A binder for this site on Cytochrome C, from Gammaproteobacteria incertae sedis, faces a mixed chemical problem. Helices and loops set nonpolar side chains among charged groups and exposed backbone, and covering the former risks stripping water from the latter without supplying new partners.

The target sequence is: MRREIRYICLGLFLPLSMNGSVQAETDTAAELQDHRQLVEMPAKTRALMRADMQDHLAALTTIFALLADDQYEKAGEVAEQRMGKSTMGKHRESGVPPGRYMPLAMRELGWGMHESASELAEVAKQGDVNKTYTALQKLTAGCVGCHMAYRTR

The starting antibody Fv is: VH: EVQLVESGGGLVQPGGSLRLSCAASGFTRSGRLSHWVRQAPGKGLEWVASINTFSDDTSYADSVKGRFTISADTSKNTAYLQMNSLRAEDTAVYYCARYLFNLLSSGTPDSRWYWGQGTLVTVSS VL: DIQMTQSPSSLSASVGDRVTITCRASQSISDDLAWYQQKPGSAPSLLIYSASNLASGVPSRFSGSRSGTDFTLTISSLQPEDFATYYCQQSNDEDRMTFGQGTKVEIK

This is the structural model for those sequences.
């Protein structure tokens, strides 16, 4: 059961197929042109990436909930455990680690994101709301940078 | 305006040493990746060494392993190439190349390689 | 190590000609290929980054394209100031740059 989102209301585009009988999608995609760089990777790698992206979004939700409850140190622990430098290379043994297929600028964003998550973990221990929001902004800017620049299909 | 300035080149006898510096200015983001690239007279570009300050990894071309050492001082935005046991075949213009990454306020990445002007190293008796 | 095979090693062309230079990578490098122009006595100058993006200040007669591991630099209408040596460079491997052998373009 496949659901393709082909028109403006959802803003999603499918990659063009060279076995093209997708002229209708091609015409629609040209009108809604997606300027993000396509990053070609195996289907298993895309699945690993999607799982990581979903987990990162869930981690951010948890961090915000803990901060809203004044549990700053726990929010920092979640940031490190789910997004910090300690999570680098968790797919190394998969045979298709995502970094192998990424352009350098995308990997640079990843390095920055993991560093920012570890920085948030340390800053949050201080309990200062302004410093914690500054660290969160830096972390989420990395997320935005990658999602604004790259697509996998 | 981003500028990379190499210094430390000169004339040296075989077996001698030189230390090259590459100072960066005019950018708003740190550069984690620095490379040295050389070009002998009339030849193409040859990669020499790299440092990644995120991972602290260094790498060297086979022709310079054991003789050259790349390093960086991130607080000064400067990369260095210590060249020991110099040989005539090390004669070249040495360029610093740095990958400078900037994340715009929109969240859009903006990155590219920057090169210095080159510094000439001449190894001759 | 990622090897970059650039061709041709040299070419001669007239002002107004369309010129193509190719590079092939020995393995996938995503879009991490740059094209540089180098004039005698100068450092390399960036023309194209990320395979197809024109660098700031570079004339629109320059373009880059990718098909798998094959990359092409095109000059649509050669000008006298385009006399130079051109290099492709991969930087997908953050630990090691590799360059094509260079293409010397001579204007007749």

Every structure and binding outcome here comes from computation rather than experiment. Binder residues are marked HC (heavy chain) or LC (light chain), and unmarked residues belong to the target. Numbering runs sequentially along each chain rather than following an antibody scheme. Each mutant is built on the best design so far, the incumbent, and compared with it.

## Mutant 1: HC Phe54

When tyrosine is introduced in place of HC Phe54, predicted binding declines. The phenylalanine, in CDR-H2, lies against Lys85, Met88, Trp111 and Glu115. Tyrosine leaves the first two and hydrogen-bonds to Glu108, which loses its salt bridge to HC Arg32, apparently a poor exchange.

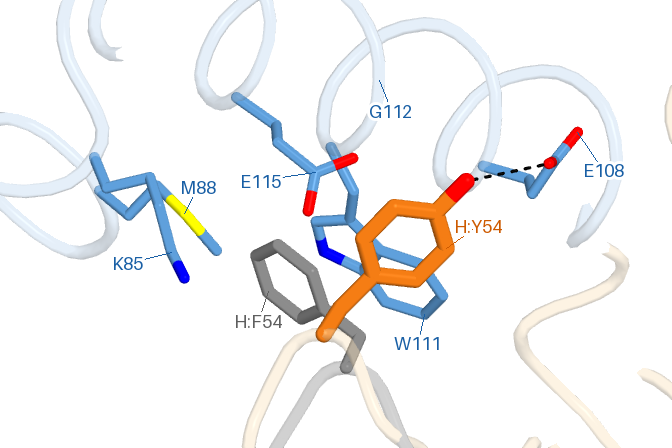
Tyrosine in place of HC Phe54 near Glu108 and Trp111, with the old side chain gray, the new one orange and target residues blue. Here and below, any dashes link polar atoms that lie close in one sampled model; the text follows the consensus of the predictions, so the two can differ.

## Mutant 2: LC Asp32

Glutamate in place of LC Asp32 pushes predicted binding sharply downward. The aspartate, in CDR-L1, touches Pro103 and Leu104 and hydrogen-bonds to the Leu104 backbone. Glutamate adds only a methylene, but the mutant cannot be placed reliably on the target, so the cause is uncertain.

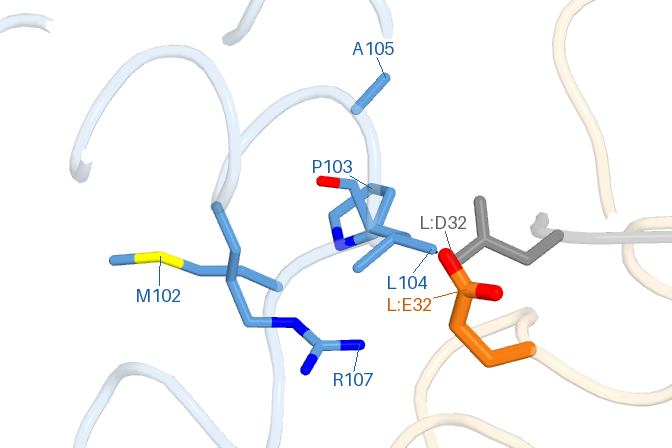
Glutamate in place of LC Asp32, near Pro103 and Leu104.

## Mutant 3: LC Ser30

Consider tyrosine in place of LC Ser30, which improves modelled binding. This CDR-L1 serine reaches only Pro103. Tyrosine also covers Val39, Tyr101 and Met102 and hydrogen-bonds to the backbones of Glu40 and Tyr101, probably outweighing a lost bond between LC Asp31 and Gln37. This mutant becomes the incumbent.

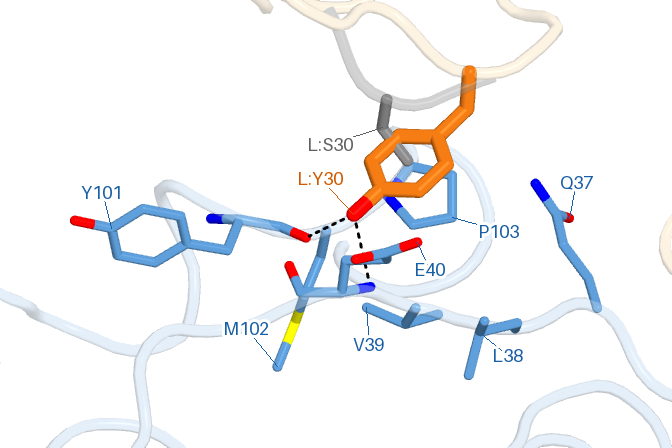
Tyrosine in place of LC Ser30, near Val39, Glu40 and Tyr101.

## Mutant 4: HC Phe101

With aspartate in place of HC Phe101, computed binding declines. The CDR-H3 ring rests on Ala105, Glu108 and Leu109, whereas aspartate only grazes Leu109. Nonpolar contact is lost, and a carboxylate near Glu108 may also be repelled.

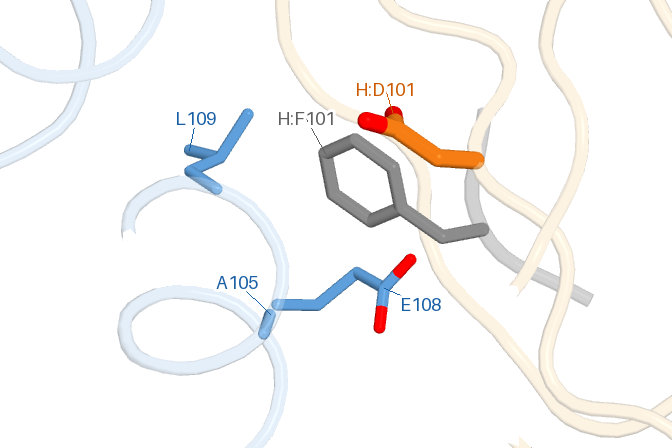
Aspartate in place of HC Phe101, near Ala105, Glu108 and Leu109.

## Mutant 5: HC Asn52

Valine in place of HC Asn52 moves predicted binding downward. Valine meets Trp111 more fully than asparagine does, but HC Arg32 and HC Phe54 lose packing against Glu115, and the latter also leaves His114. The local gain in CDR-H2 seems to cost its neighbours more.

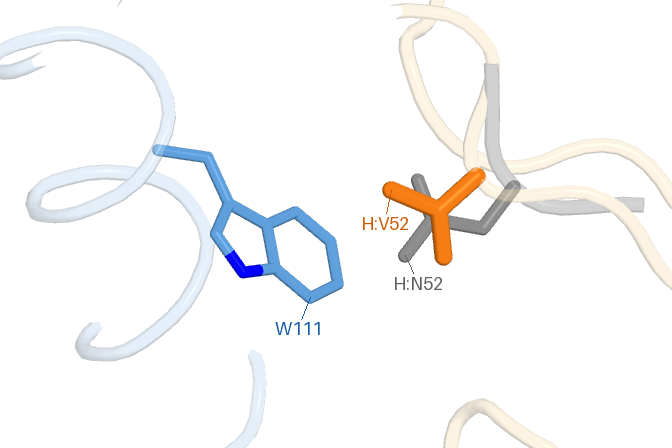
Valine in place of HC Asn52, beside Trp111.

## Mutant 6: HC Trp113, LC Tyr30 and LC Asp32

Take phenylalanine in place of HC Trp113, asparagine in place of LC Tyr30 and glutamate in place of LC Asp32, which together worsen modelled binding. The pose shifts, although HC Phe113 still touches Leu104 and LC Glu32 keeps the backbone bond. LC Asn30 loses all the tyrosine's contacts, a plausible cost that cannot be separated from the other mutations.

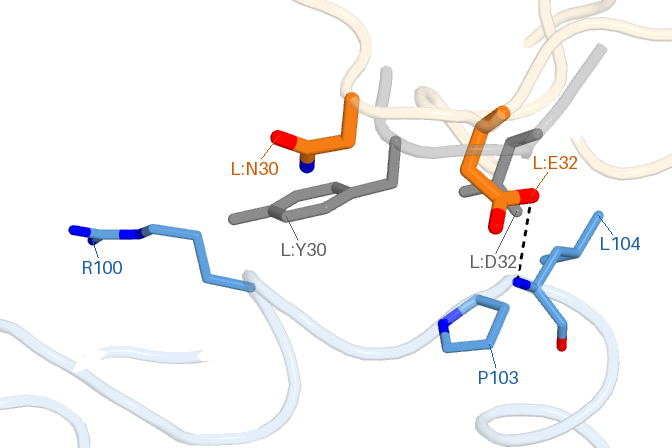
Asparagine in place of LC Tyr30 and glutamate in place of LC Asp32, near Arg100, Pro103 and Leu104, with the old binder overlaid on the new pose.

## Mutant 7: HC Phe54

When tyrosine is put in place of HC Phe54 again, now alongside LC Tyr30, predicted binding holds about steady. This time the ring keeps all the phenylalanine's partners, and its backbone hydrogen-bonds to Lys85. The same mutation can evidently settle differently in a different background. The incumbent retains phenylalanine.

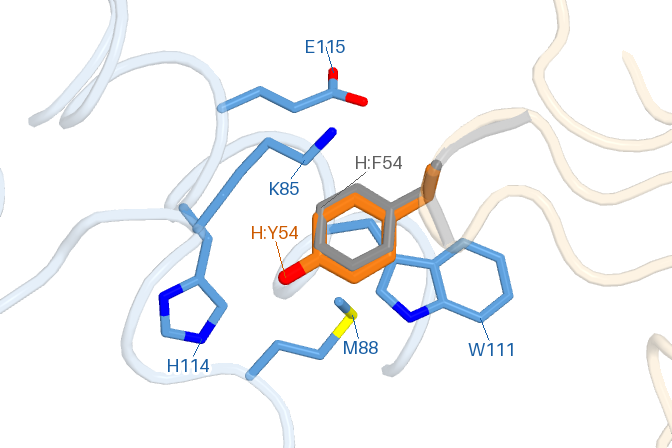
Tyrosine in place of HC Phe54, near Lys85, Met88 and His114.

## Mutant 8: LC Asp32

Methionine in place of LC Asp32 drives computed binding far downward. Methionine still touches Leu104 but gives up the bond to its backbone, and LC Asn92 loses its bond to Met102. Nonpolar contact appears to be no substitute for these polar links.

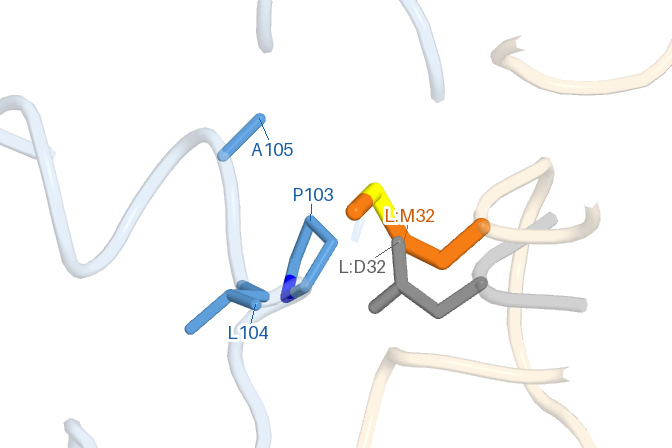
Methionine in place of LC Asp32, near Pro103 and Leu104.

## Mutant 9: HC Tyr99

Consider arginine in place of HC Tyr99, which improves predicted binding. Arginine preserves this CDR-H3 position's packing against Leu104 and Glu108 and forms a salt bridge to Glu108, while HC Arg32 loses its own. The new partner may be better placed to serve that carboxylate. The mutation joins LC Tyr30 in the incumbent.

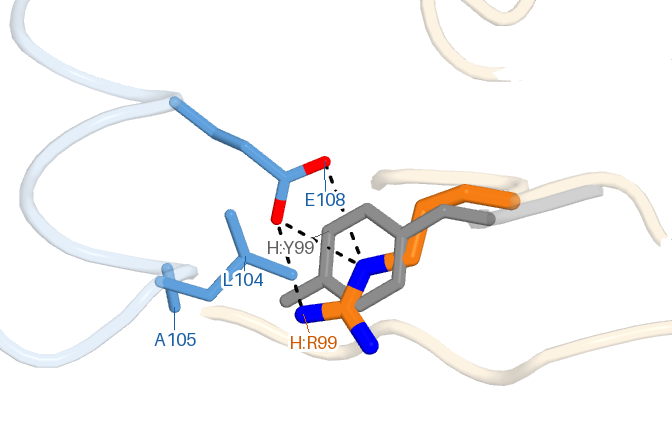
Arginine in place of HC Tyr99, near Leu104 and Glu108.

## Mutant 10: LC Tyr30

When proline is introduced in place of LC Tyr30, modelled binding falls steeply. Proline still touches Tyr101, Met102 and Pro103, but loses Val39 and both hydrogen bonds to the target backbone. The tyrosine's value therefore seems to lie in its reach and hydrogen bonding.

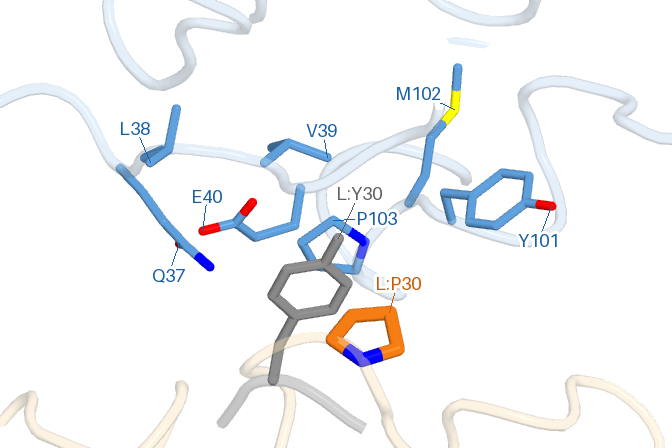
Proline in place of LC Tyr30, near Val39, Glu40 and Tyr101.

## Mutant 11: HC Leu33

Threonine in place of HC Leu33 sends predicted binding sharply downward. The CDR-H1 leucine spans Leu104 and Trp111, while threonine makes no lasting target contact. It is probably too short and polar for this hydrophobic patch.

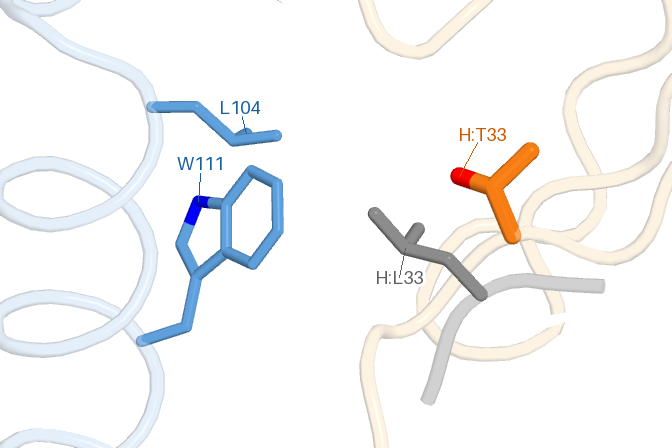
Threonine in place of HC Leu33, near Leu104 and Trp111.

## Mutant 12: HC Phe54

Take proline in place of HC Phe54, which worsens computed binding. Proline loses Trp111 and His114 and only brushes Lys85, Met88 and Glu115. New contacts elsewhere, including a salt bridge from HC Asp57 to Arg92, apparently cannot replace the aromatic ring.

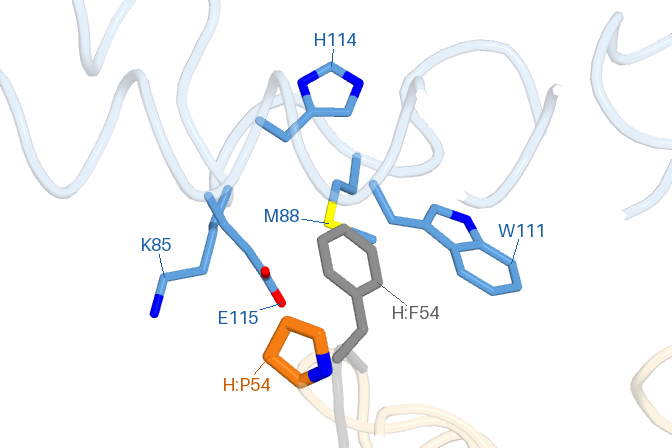
Proline in place of HC Phe54, near Met88, Trp111 and His114.

## Mutant 13: LC Ser91

With lysine in place of LC Ser91, predicted binding declines greatly. Either side chain at this CDR-L3 position makes only marginal contact with Leu104, so the contacts do not explain the loss.

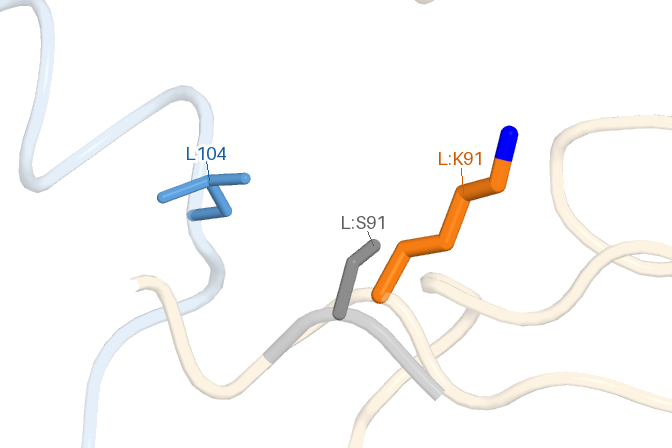
Lysine in place of LC Ser91, near Leu104.

## Mutant 14: HC Gly31, HC Phe54 and HC Pro109

Together, serine in place of HC Gly31, tyrosine in place of HC Phe54 and tyrosine in place of HC Pro109 push modelled binding upward. HC Ser31, like the glycine, makes no stable contact, and HC Tyr54 keeps the existing partners. HC Tyr109, in CDR-H3, retains Ala105, Leu109, Ala149 and Tyr150 and adds a hydrogen bond to Tyr150. That bond may contribute, but no mutant isolates it. All three mutations enter the incumbent.

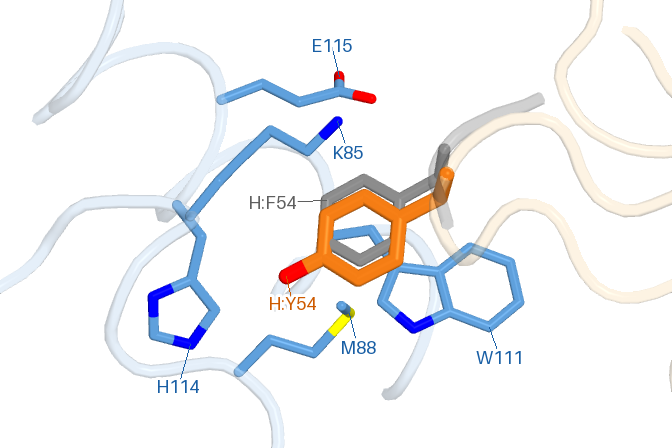
Tyrosine in place of HC Phe54, near Lys85, Trp111 and Glu115.

## Mutant 15: HC Ser105, LC Tyr30 and LC Asp32

Consider histidine in place of HC Ser105, leucine in place of LC Tyr30 and phenylalanine in place of LC Asp32, which greatly worsen predicted binding. Histidine adds packing and a hydrogen bond at Gln137. Both new LC residues disengage, however, and LC Asn92 loses its bonds to Met102 and Arg107. These losses probably dominate, though individual effects are unresolved.

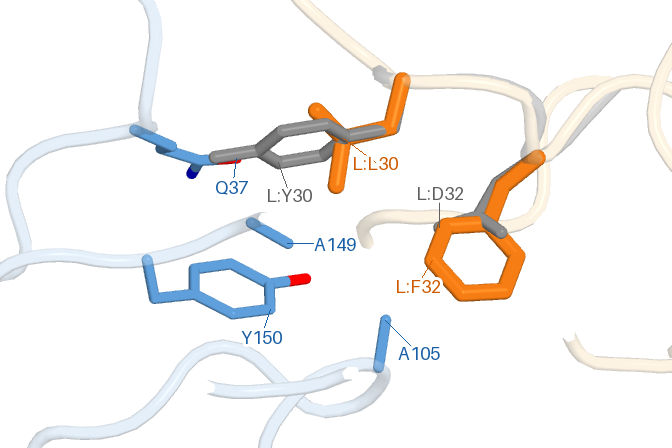
Leucine in place of LC Tyr30 and phenylalanine in place of LC Asp32, with Gln37 and Ala105 drawn and the old binder overlaid on the new pose.

## Mutant 16: HC Ser106, LC Tyr30 and LC Asn92

When glutamine is introduced in place of HC Ser106, with valine in place of both LC Tyr30 and LC Asn92, computed binding drops steeply. The binder adopts a different pose, and glutamine loses the serine's faint contact with Val144 and Met148. Both valines touch the target, but neither keeps its predecessor's hydrogen bonds. No single mutation can be assigned the loss.

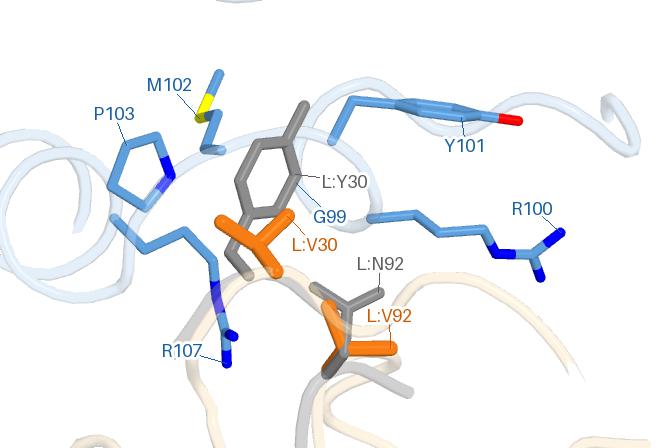
Valine in place of LC Tyr30 and LC Asn92, near Arg100, Met102 and Arg107, with the old binder overlaid on the new pose.

## What the target favors

The best design overall is mutant 14: VH: EVQLVESGGGLVQPGGSLRLSCAASGFTRSSRLSHWVRQAPGKGLEWVASINTYSDDTSYADSVKGRFTISADTSKNTAYLQMNSLRAEDTAVYYCARRLFNLLSSGTYDSRWYWGQGTLVTVSS VL: DIQMTQSPSSLSASVGDRVTITCRASQSIYDDLAWYQQKPGSAPSLLIYSASNLASGVPSRFSGSRSGTDFTLTISSLQPEDFATYYCQQSNDEDRMTFGQGTKVEIK

It carries LC Tyr30, HC Ser31, HC Tyr54, HC Arg99 and HC Tyr109. Its interface is modelled with confidence, and it is predicted to bind far better than the starting design.

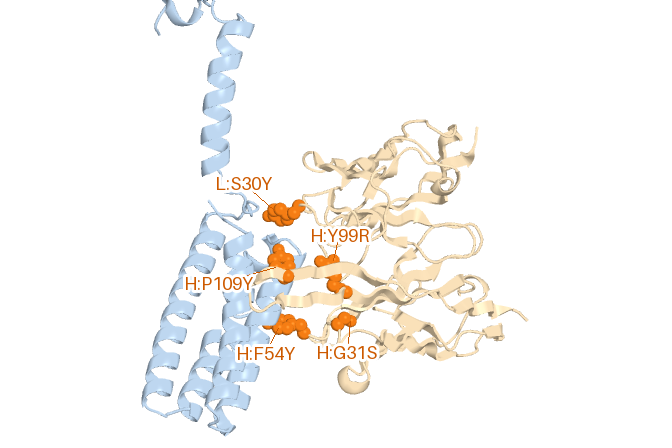
The final complex, with the target pale blue, the binder pale orange and side chains that differ from the start as orange spheres.

On the light chain, the predictions favor hydrogen bonds to the target backbone: from LC Tyr30 to Glu40 and Tyr101, from the short LC Asp32 to Leu104, and from LC Asn92 to Met102, although that asparagine is never varied alone.

On the heavy chain, they favor nonpolar cover from HC Leu33 over Leu104 and Trp111, from HC Phe101 over Leu109, and from phenylalanine or tyrosine at HC position 54. HC Arg99 supplies a positive partner for Glu108, while HC Tyr109 is supported only as part of a combination. Salt bridges from HC Arg32 to Glu115 and from LC Glu94 to Arg107 persist but are not tested directly.

The predictions disfavor smaller side chains at LC position 30, larger ones at LC position 32, polar replacements for HC Leu33 or HC Phe101, proline at HC position 54, valine at HC position 52 and lysine at LC position 91. A new contact is expected to help only when it outweighs those it disturbs.